Biochemist: The target is a YxcD family protein from Alicyclobacillus: MFGRNRRDFELSEPDIADACCDFIANRLGCMPQDVLVQLTFSDEDGFGAEITVRGIREKPMQQLDLIDAIQEYVADRDRFRGGDSGVTHVELQFAEHRGVYAIVQFL

The starting design is a 92-residue minibinder: MSSEEQLINKLKRYYERVKAYRDVEDVDEEIIEFFIEDVEQAEIFMKKLESEMDELSEETREKVKEEFKQFNELKKEVTEDLIRRLKEKENQ

Co-folded model of the target and the binder:
Amino acid sequence: MFGRNRRDFELSEPDIADACCDFIANRLGCMPQDVLVQLTFSDEDGFGAEITVRGIREKPMQQLDLIDAIQEYVADRDRFRGGDSGVTHVELQFAEHRGVYAIVQFL
Amino acid sequence: MSSEEQLINKLKRYYERVKAYRDVEDVDEEIIEFFIEDVEQAEIFMKKLESEMDELSEETREKVKEEFKQFNELKKEVTEDLIRRLKEKENQ
């Protein structure tokens, strides 16, 4: 076990949106399918998300909220876990042809 | 959940995120960079919350002050541990 032995993977924009849906639904007490998420990126504000629940605009998610949502999403799903530790580091990224994505590393 | 409960929960999440660096097995410069980023994110939130402290209930202000104290103690502990472990690796 030499050099870097940390696992990493990418979450696509649809995966991040799903994470946000779960995050908002849990906190508002509604179903994830009730939540509409539009991920955003700008030089001024960084990463975020516009949130609509059952047609009503809600408080937008800021970058720290996105990271929290991703970490909760990954921690709850077996397909991402490779060992006992759930400790992660999340880097949000933007690429013109990909949109918003995330690099998630298990520490 | 009240907005004040959400603030306390967010502080606890930052605490746990930083605490997790105690469990990292292989410390290198990349781990140090990740740690710094996570601490900076927490401190940005903490500074914003500190500036709004007077708008919080007395009970929540007390909880926030306790969370700040615990975070700062953890940050110091983990910082010292990570630096020590990195130096040990460099001397091999």

How does it sit?

Structural biologist: All structures and binding changes here are computed predictions, not observations. On the binder's first helix, K10 and Y14 rest on target L64, R13 and R17 form salt bridges with target D68, and A20 and Y21 meet target V87 and L107, respectively. On its second helix, F34 lies against target H89, Q105 and L107. Binder D28 and E30 pair with R4 and R6 in a target loop.

Biochemist: Call the best design so far the template. What does swapping Y21->L do to its contact with target L107?

Structural biologist: The swap is computed to be unfavorable, so the template stays. No reliable pose emerges, but leucine may be too short to replace the aromatic ring.

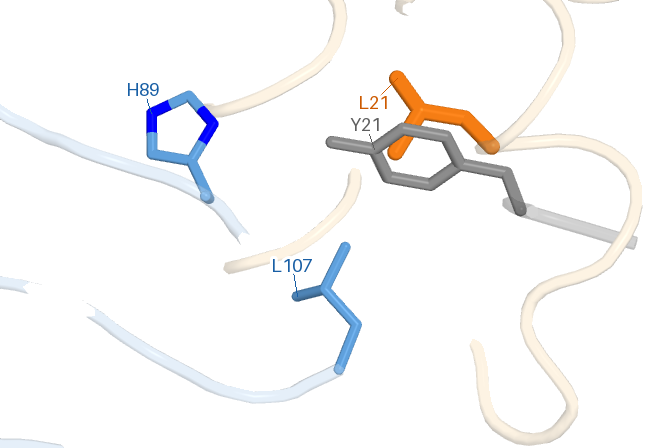
Y21->L near target H89 and L107, with the old side chain gray, the new one orange and target residues blue. Only one of the repeated predictions is pictured each time, with dashes for its possible hydrogen bonds; the description keeps to bonds found in a majority of the models.

Biochemist: What about F34->R, at the ring lying against target H89, Q105 and L107?

Structural biologist: It is expected to reduce affinity, and F34 stays. The variant's placement is uncertain; a flexible, charged side chain probably covers this patch less well than a flat, nonpolar ring.

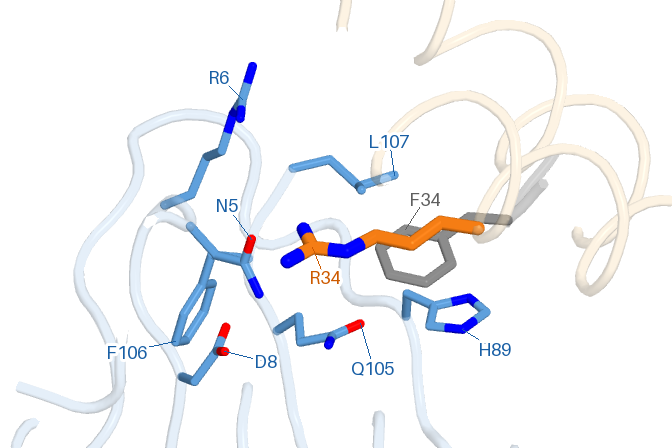
F34->R with target residues including R6, H89, Q105 and L107.

Biochemist: And Q6->W/Y21->F/D23->E on the first helix? Of these, only Y21 has a steady partner, target L107.

Structural biologist: Predicted binding is reduced, and none is kept. With simultaneous swaps and no dependable pose, the cause is unclear.

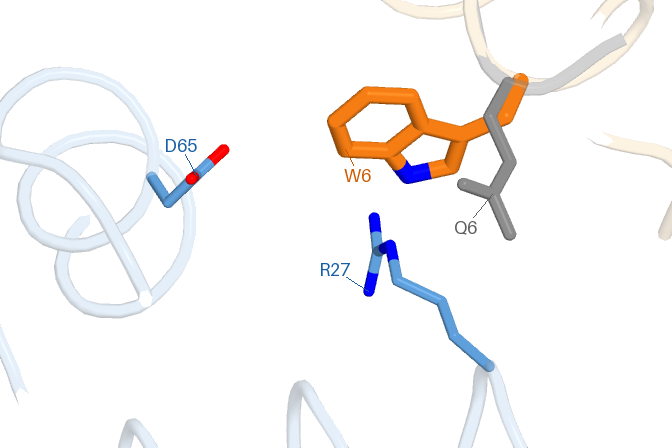
Q6->W near target R27 and D65, with the variant overlaid on the template's pose.

Biochemist: Q6->W/Y21->F/K89->R again alters the ring on target L107, now alongside third-helix K89, which has no steady target contact. How does it fare?

Structural biologist: This variant is expected to be a weaker binder and is dropped. It cannot be placed reliably either. It shares Q6->W and Y21->F with the previous variant, so either could be responsible.

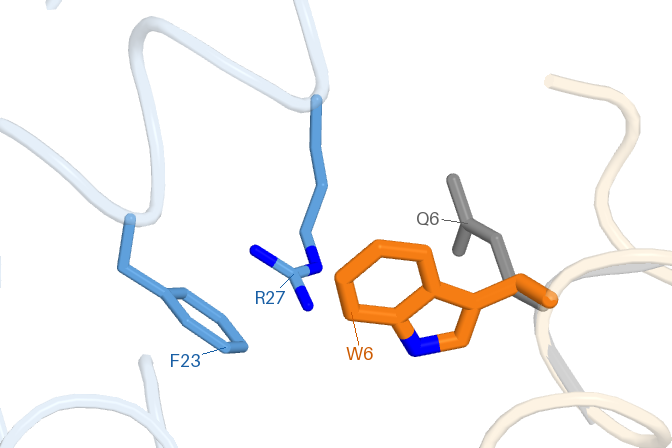
Q6->W near target F23 and R27, with the variant overlaid on the template's pose.

Biochemist: What of Y21->E/E30->D/K48->M? Y21 touches target L107, E30 pairs with target R4 and R6, and second-helix K48 has no regular partner.

Structural biologist: The combination is computed to be unfavorable and is set aside. Its geometry is unresolved. A charge beside target L107 could be costly, as could a shorter acid reaching for the arginines.

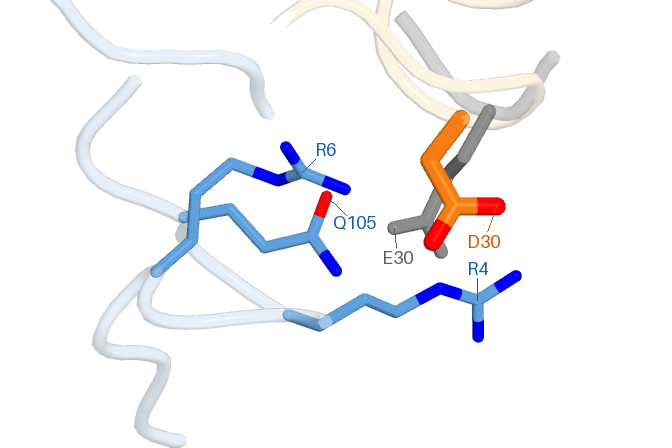
E30->D near target R4, R6 and Q105, with the variant overlaid on the template's pose.

Biochemist: And Q6->W/F45->Y/K89->R? That is a swap on each helix, all at residues without steady target contacts.

Structural biologist: Predicted binding is greatly improved, and this becomes the template. The pose shifts. W6 lies against target F23, N26 and R27, while Y45 touches and hydrogen-bonds to target D68; R89 has no steady partner. Binder K10 and Y14 leave target L64, and R13 loses its salt bridge to target D68. K10 now meets target F23 and pairs with target D68 and E72. The broad tryptophan ring and the new hydroxyl plausibly anchor this arrangement, though no swap can be credited alone.

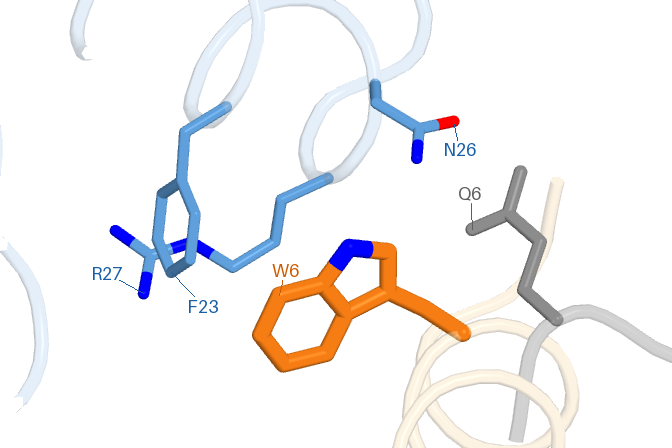
Q6->W with target F23, N26 and R27, with the old binder overlaid on the new pose.

Biochemist: What does W6->F/Y14->K/Y21->F do? In this template W6 covers that patch, Y14 hydrogen-bonds to target D68 and Q71, and Y21 touches target V87 and L107.

Structural biologist: It is expected to reduce affinity sharply, so the template stands. F6 keeps target F23 and R27 but loses N26. K14 forms a salt bridge with target D68, while binder K10 loses its own. F21 keeps the same partners, and binder I44 and Y45 gain contact with target L64. Less ring surface and lost hydrogen bonds may both contribute.

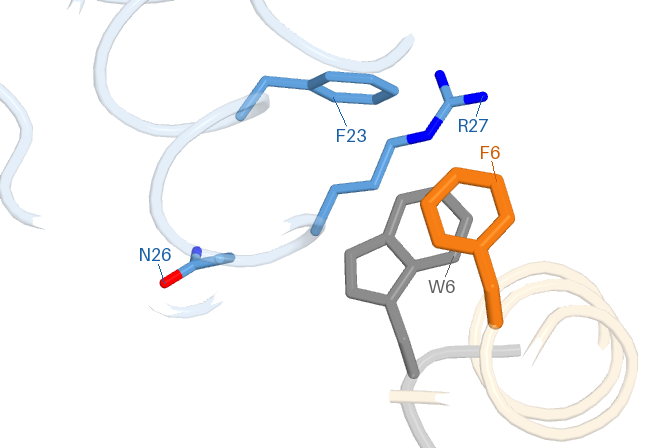
W6->F beside target F23, N26 and R27.

Biochemist: What about D23->E alone, where the aspartate now touches target S85?

Structural biologist: Predicted binding is essentially unchanged, and the template keeps D23. Glutamate touches the same serine, suggesting that this loop accommodates either length of acid.

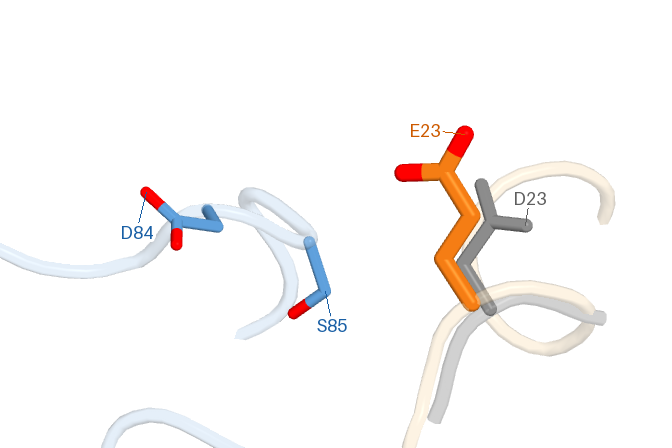
D23->E near target D84 and S85.

Biochemist: And Y21->F alone, against target V87 and L107?

Structural biologist: That is computed to be strongly unfavorable, so Y21 stays. The variant has no trustworthy pose. Only the hydroxyl is removed, which suggests it matters, but the tyrosine shows no hydrogen bond to the target that would explain why.

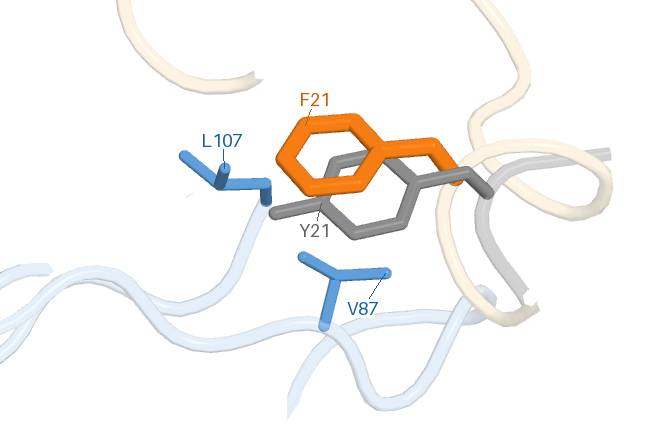
Y21->F beside target V87 and L107.

Biochemist: On the second helix, I44 just grazes target L64. What happens with I44->E?

Structural biologist: The variant is expected to be a much weaker binder and is not kept. Its position on the target is uncertain. This template may accommodate the added charge poorly.

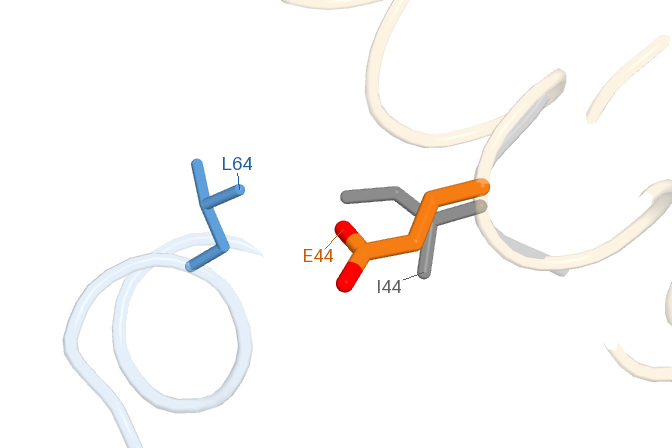
I44->E near target L64, with the variant overlaid on the template's pose.

Biochemist: How about D23->S/D26->T/E30->D? D23 touches target S85, loop residue D26 has a backbone hydrogen bond with target R6, and E30 pairs with target R4.

Structural biologist: Predicted binding is greatly reduced, and the template holds. There is no reliable pose to inspect, but removing or shortening acids near the target's arginines could weaken their attraction.

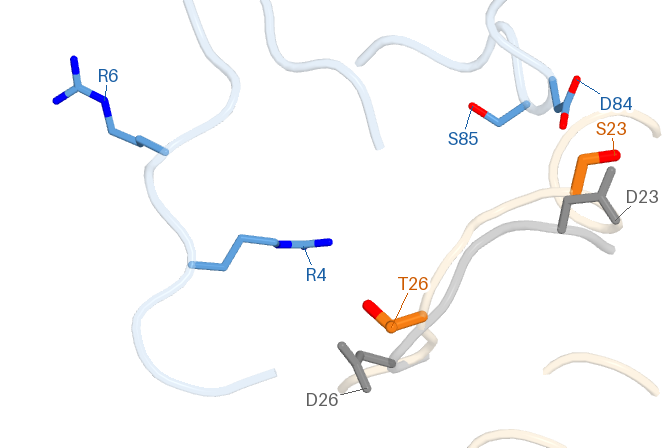
D26->T and D23->S with target R4, R6, D84 and S85.

Biochemist: And K10->R/D23->E/Q41->N? K10 touches target F23 and pairs with target D68 and E72, D23 meets target S85, and second-helix Q41 rests on target L64.

Structural biologist: Together they are expected to enhance affinity, and all enter the template. R10 keeps the salt bridges but not the contact with target F23; E23 and N41 keep their partners. Binder D28 and E30 gain salt bridges to target R6, and E37 a hydrogen bond to target H89. Links from binder R13, Y14 and E25 to target D76, Q71 and R6, respectively, are lost. Since D23->E alone is neutral, arginine's broader charged group or the shorter amide at 41 seems the likelier cause, but neither is isolated.

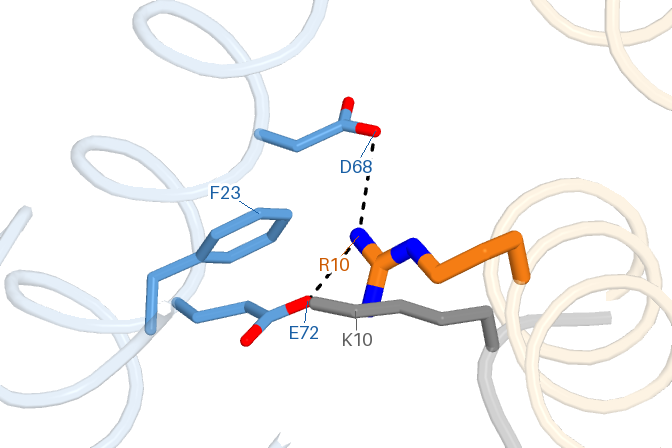
K10->R with target F23, D68 and E72.

Biochemist: Y45 now touches target L64 and hydrogen-bonds to target D68. What does Y45->T do?

Structural biologist: It is computed to be highly unfavorable, and Y45 remains. Threonine makes no steady target contact, probably because it is too short. Binder Y14 also loses target D68, R10 trades target E72 for D65, and R13 gains a salt bridge to target D68.

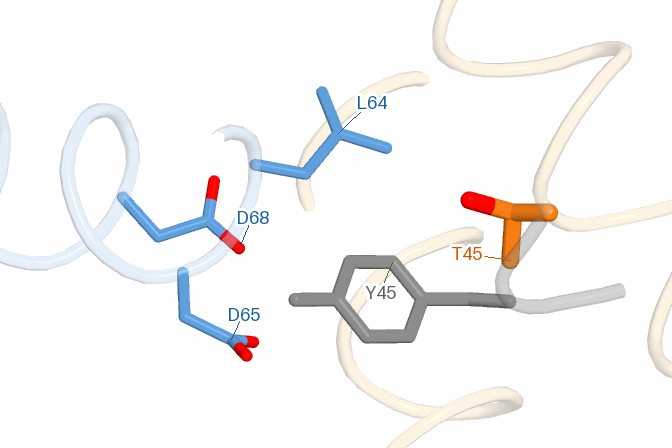
Y45->T near target L64, D65 and D68.

Biochemist: What about I44->E in this template, where I44 rests against target L64?

Structural biologist: Here predicted binding is improved, and the variant becomes the template. E44 still touches target L64. Binder R10 gains a hydrogen bond to that leucine's backbone and a salt bridge to target D65, while R13 pairs with target D68. Both lose their salt bridges to target E72, and binder Y14 loses its hydrogen bond to target D68.

The earlier I44->E variant differs only in lacking K10->R/D23->E/Q41->N, so those swaps presumably create a setting that suits glutamate. The contacts do not settle how, since similar rearrangements accompany Y45->T.

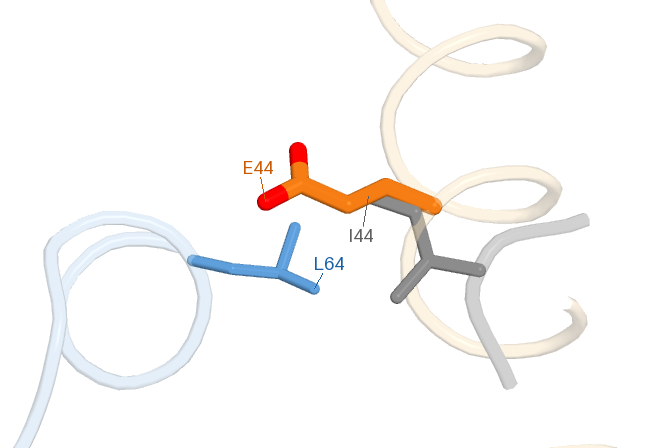
I44->E beside target L64.

Biochemist: And S51->E, at a second-helix serine with no steady target contact?

Structural biologist: Predicted binding is about the same, so S51 stays. Glutamate finds no partner either, probably because it lies outside the interface.

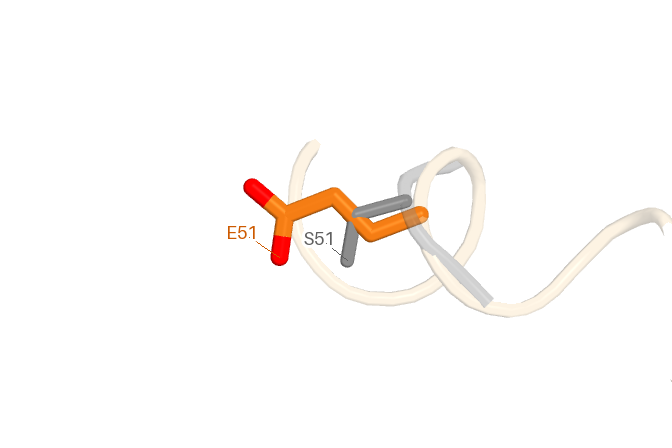
S51->E, with no target residue close enough to be drawn.

Biochemist: What does Y21->F/E33->P/D81->E give? Y21 touches target V87 and L107, while E33 and D81, on the second and third helices, lack steady target contacts.

Structural biologist: It is expected to be a far weaker binder and is dropped. No dependable pose emerges. Y21->F may suffice to explain this, given its effect alone, and proline could also disrupt the second helix.

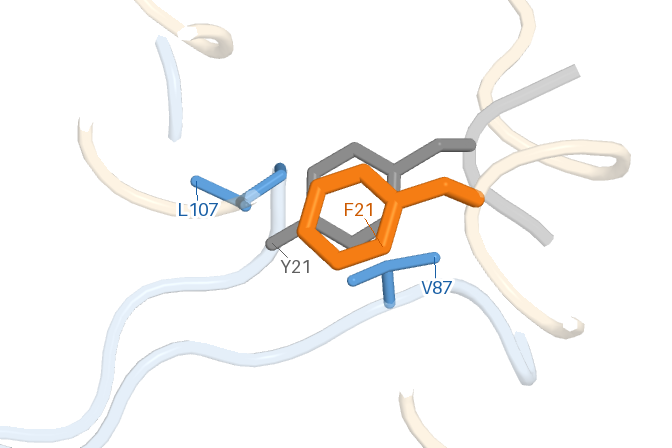
Y21->F with target V87 and L107.

Biochemist: Which design comes out best overall?

Structural biologist: The one carrying Q6->W/K10->R/D23->E/Q41->N/I44->E/F45->Y/K89->R. Its predicted binding is greatly improved over the start, and its interface is modelled with confidence: MSSEEWLINRLKRYYERVKAYREVEDVDEEIIEFFIEDVENAEEYMKKLESEMDELSEETREKVKEEFKQFNELKKEVTEDLIRRLKERENQ

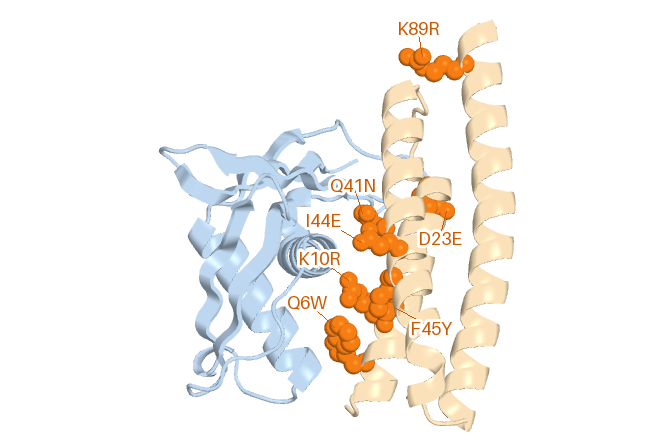
The final complex, with the target pale blue, the binder pale orange and side chains that differ from the start as orange spheres.

Biochemist: So what does this target want from a binder?

Structural biologist: The predictions favor aromatic rings around a charged center. Binder W6 covers target F23 and R27, Y21 meets target V87 and L107, and F34 lies on target H89, Q105 and L107. Between them, binder R10, R13 and R17 engage the acidic patch of target D65, D68 and E72. Acids at binder 28 and 30 hold target R6, while binder N41 and E44 rest on target L64. Tyrosine is strongly favored over threonine at binder 45, although it is not among the final pose's contacts.

They argue against replacing binder Y21, even with phenylalanine, and against arginine at 34. Trimming the acids around the binder's loop also looks risky, though that evidence comes from combined swaps. Binder 23 accepts either acid, and 51 tolerates glutamate. Glutamate at 44 is favored only with K10->R/D23->E/Q41->N in place, so a swap's predicted value needs reassessing when the template changes.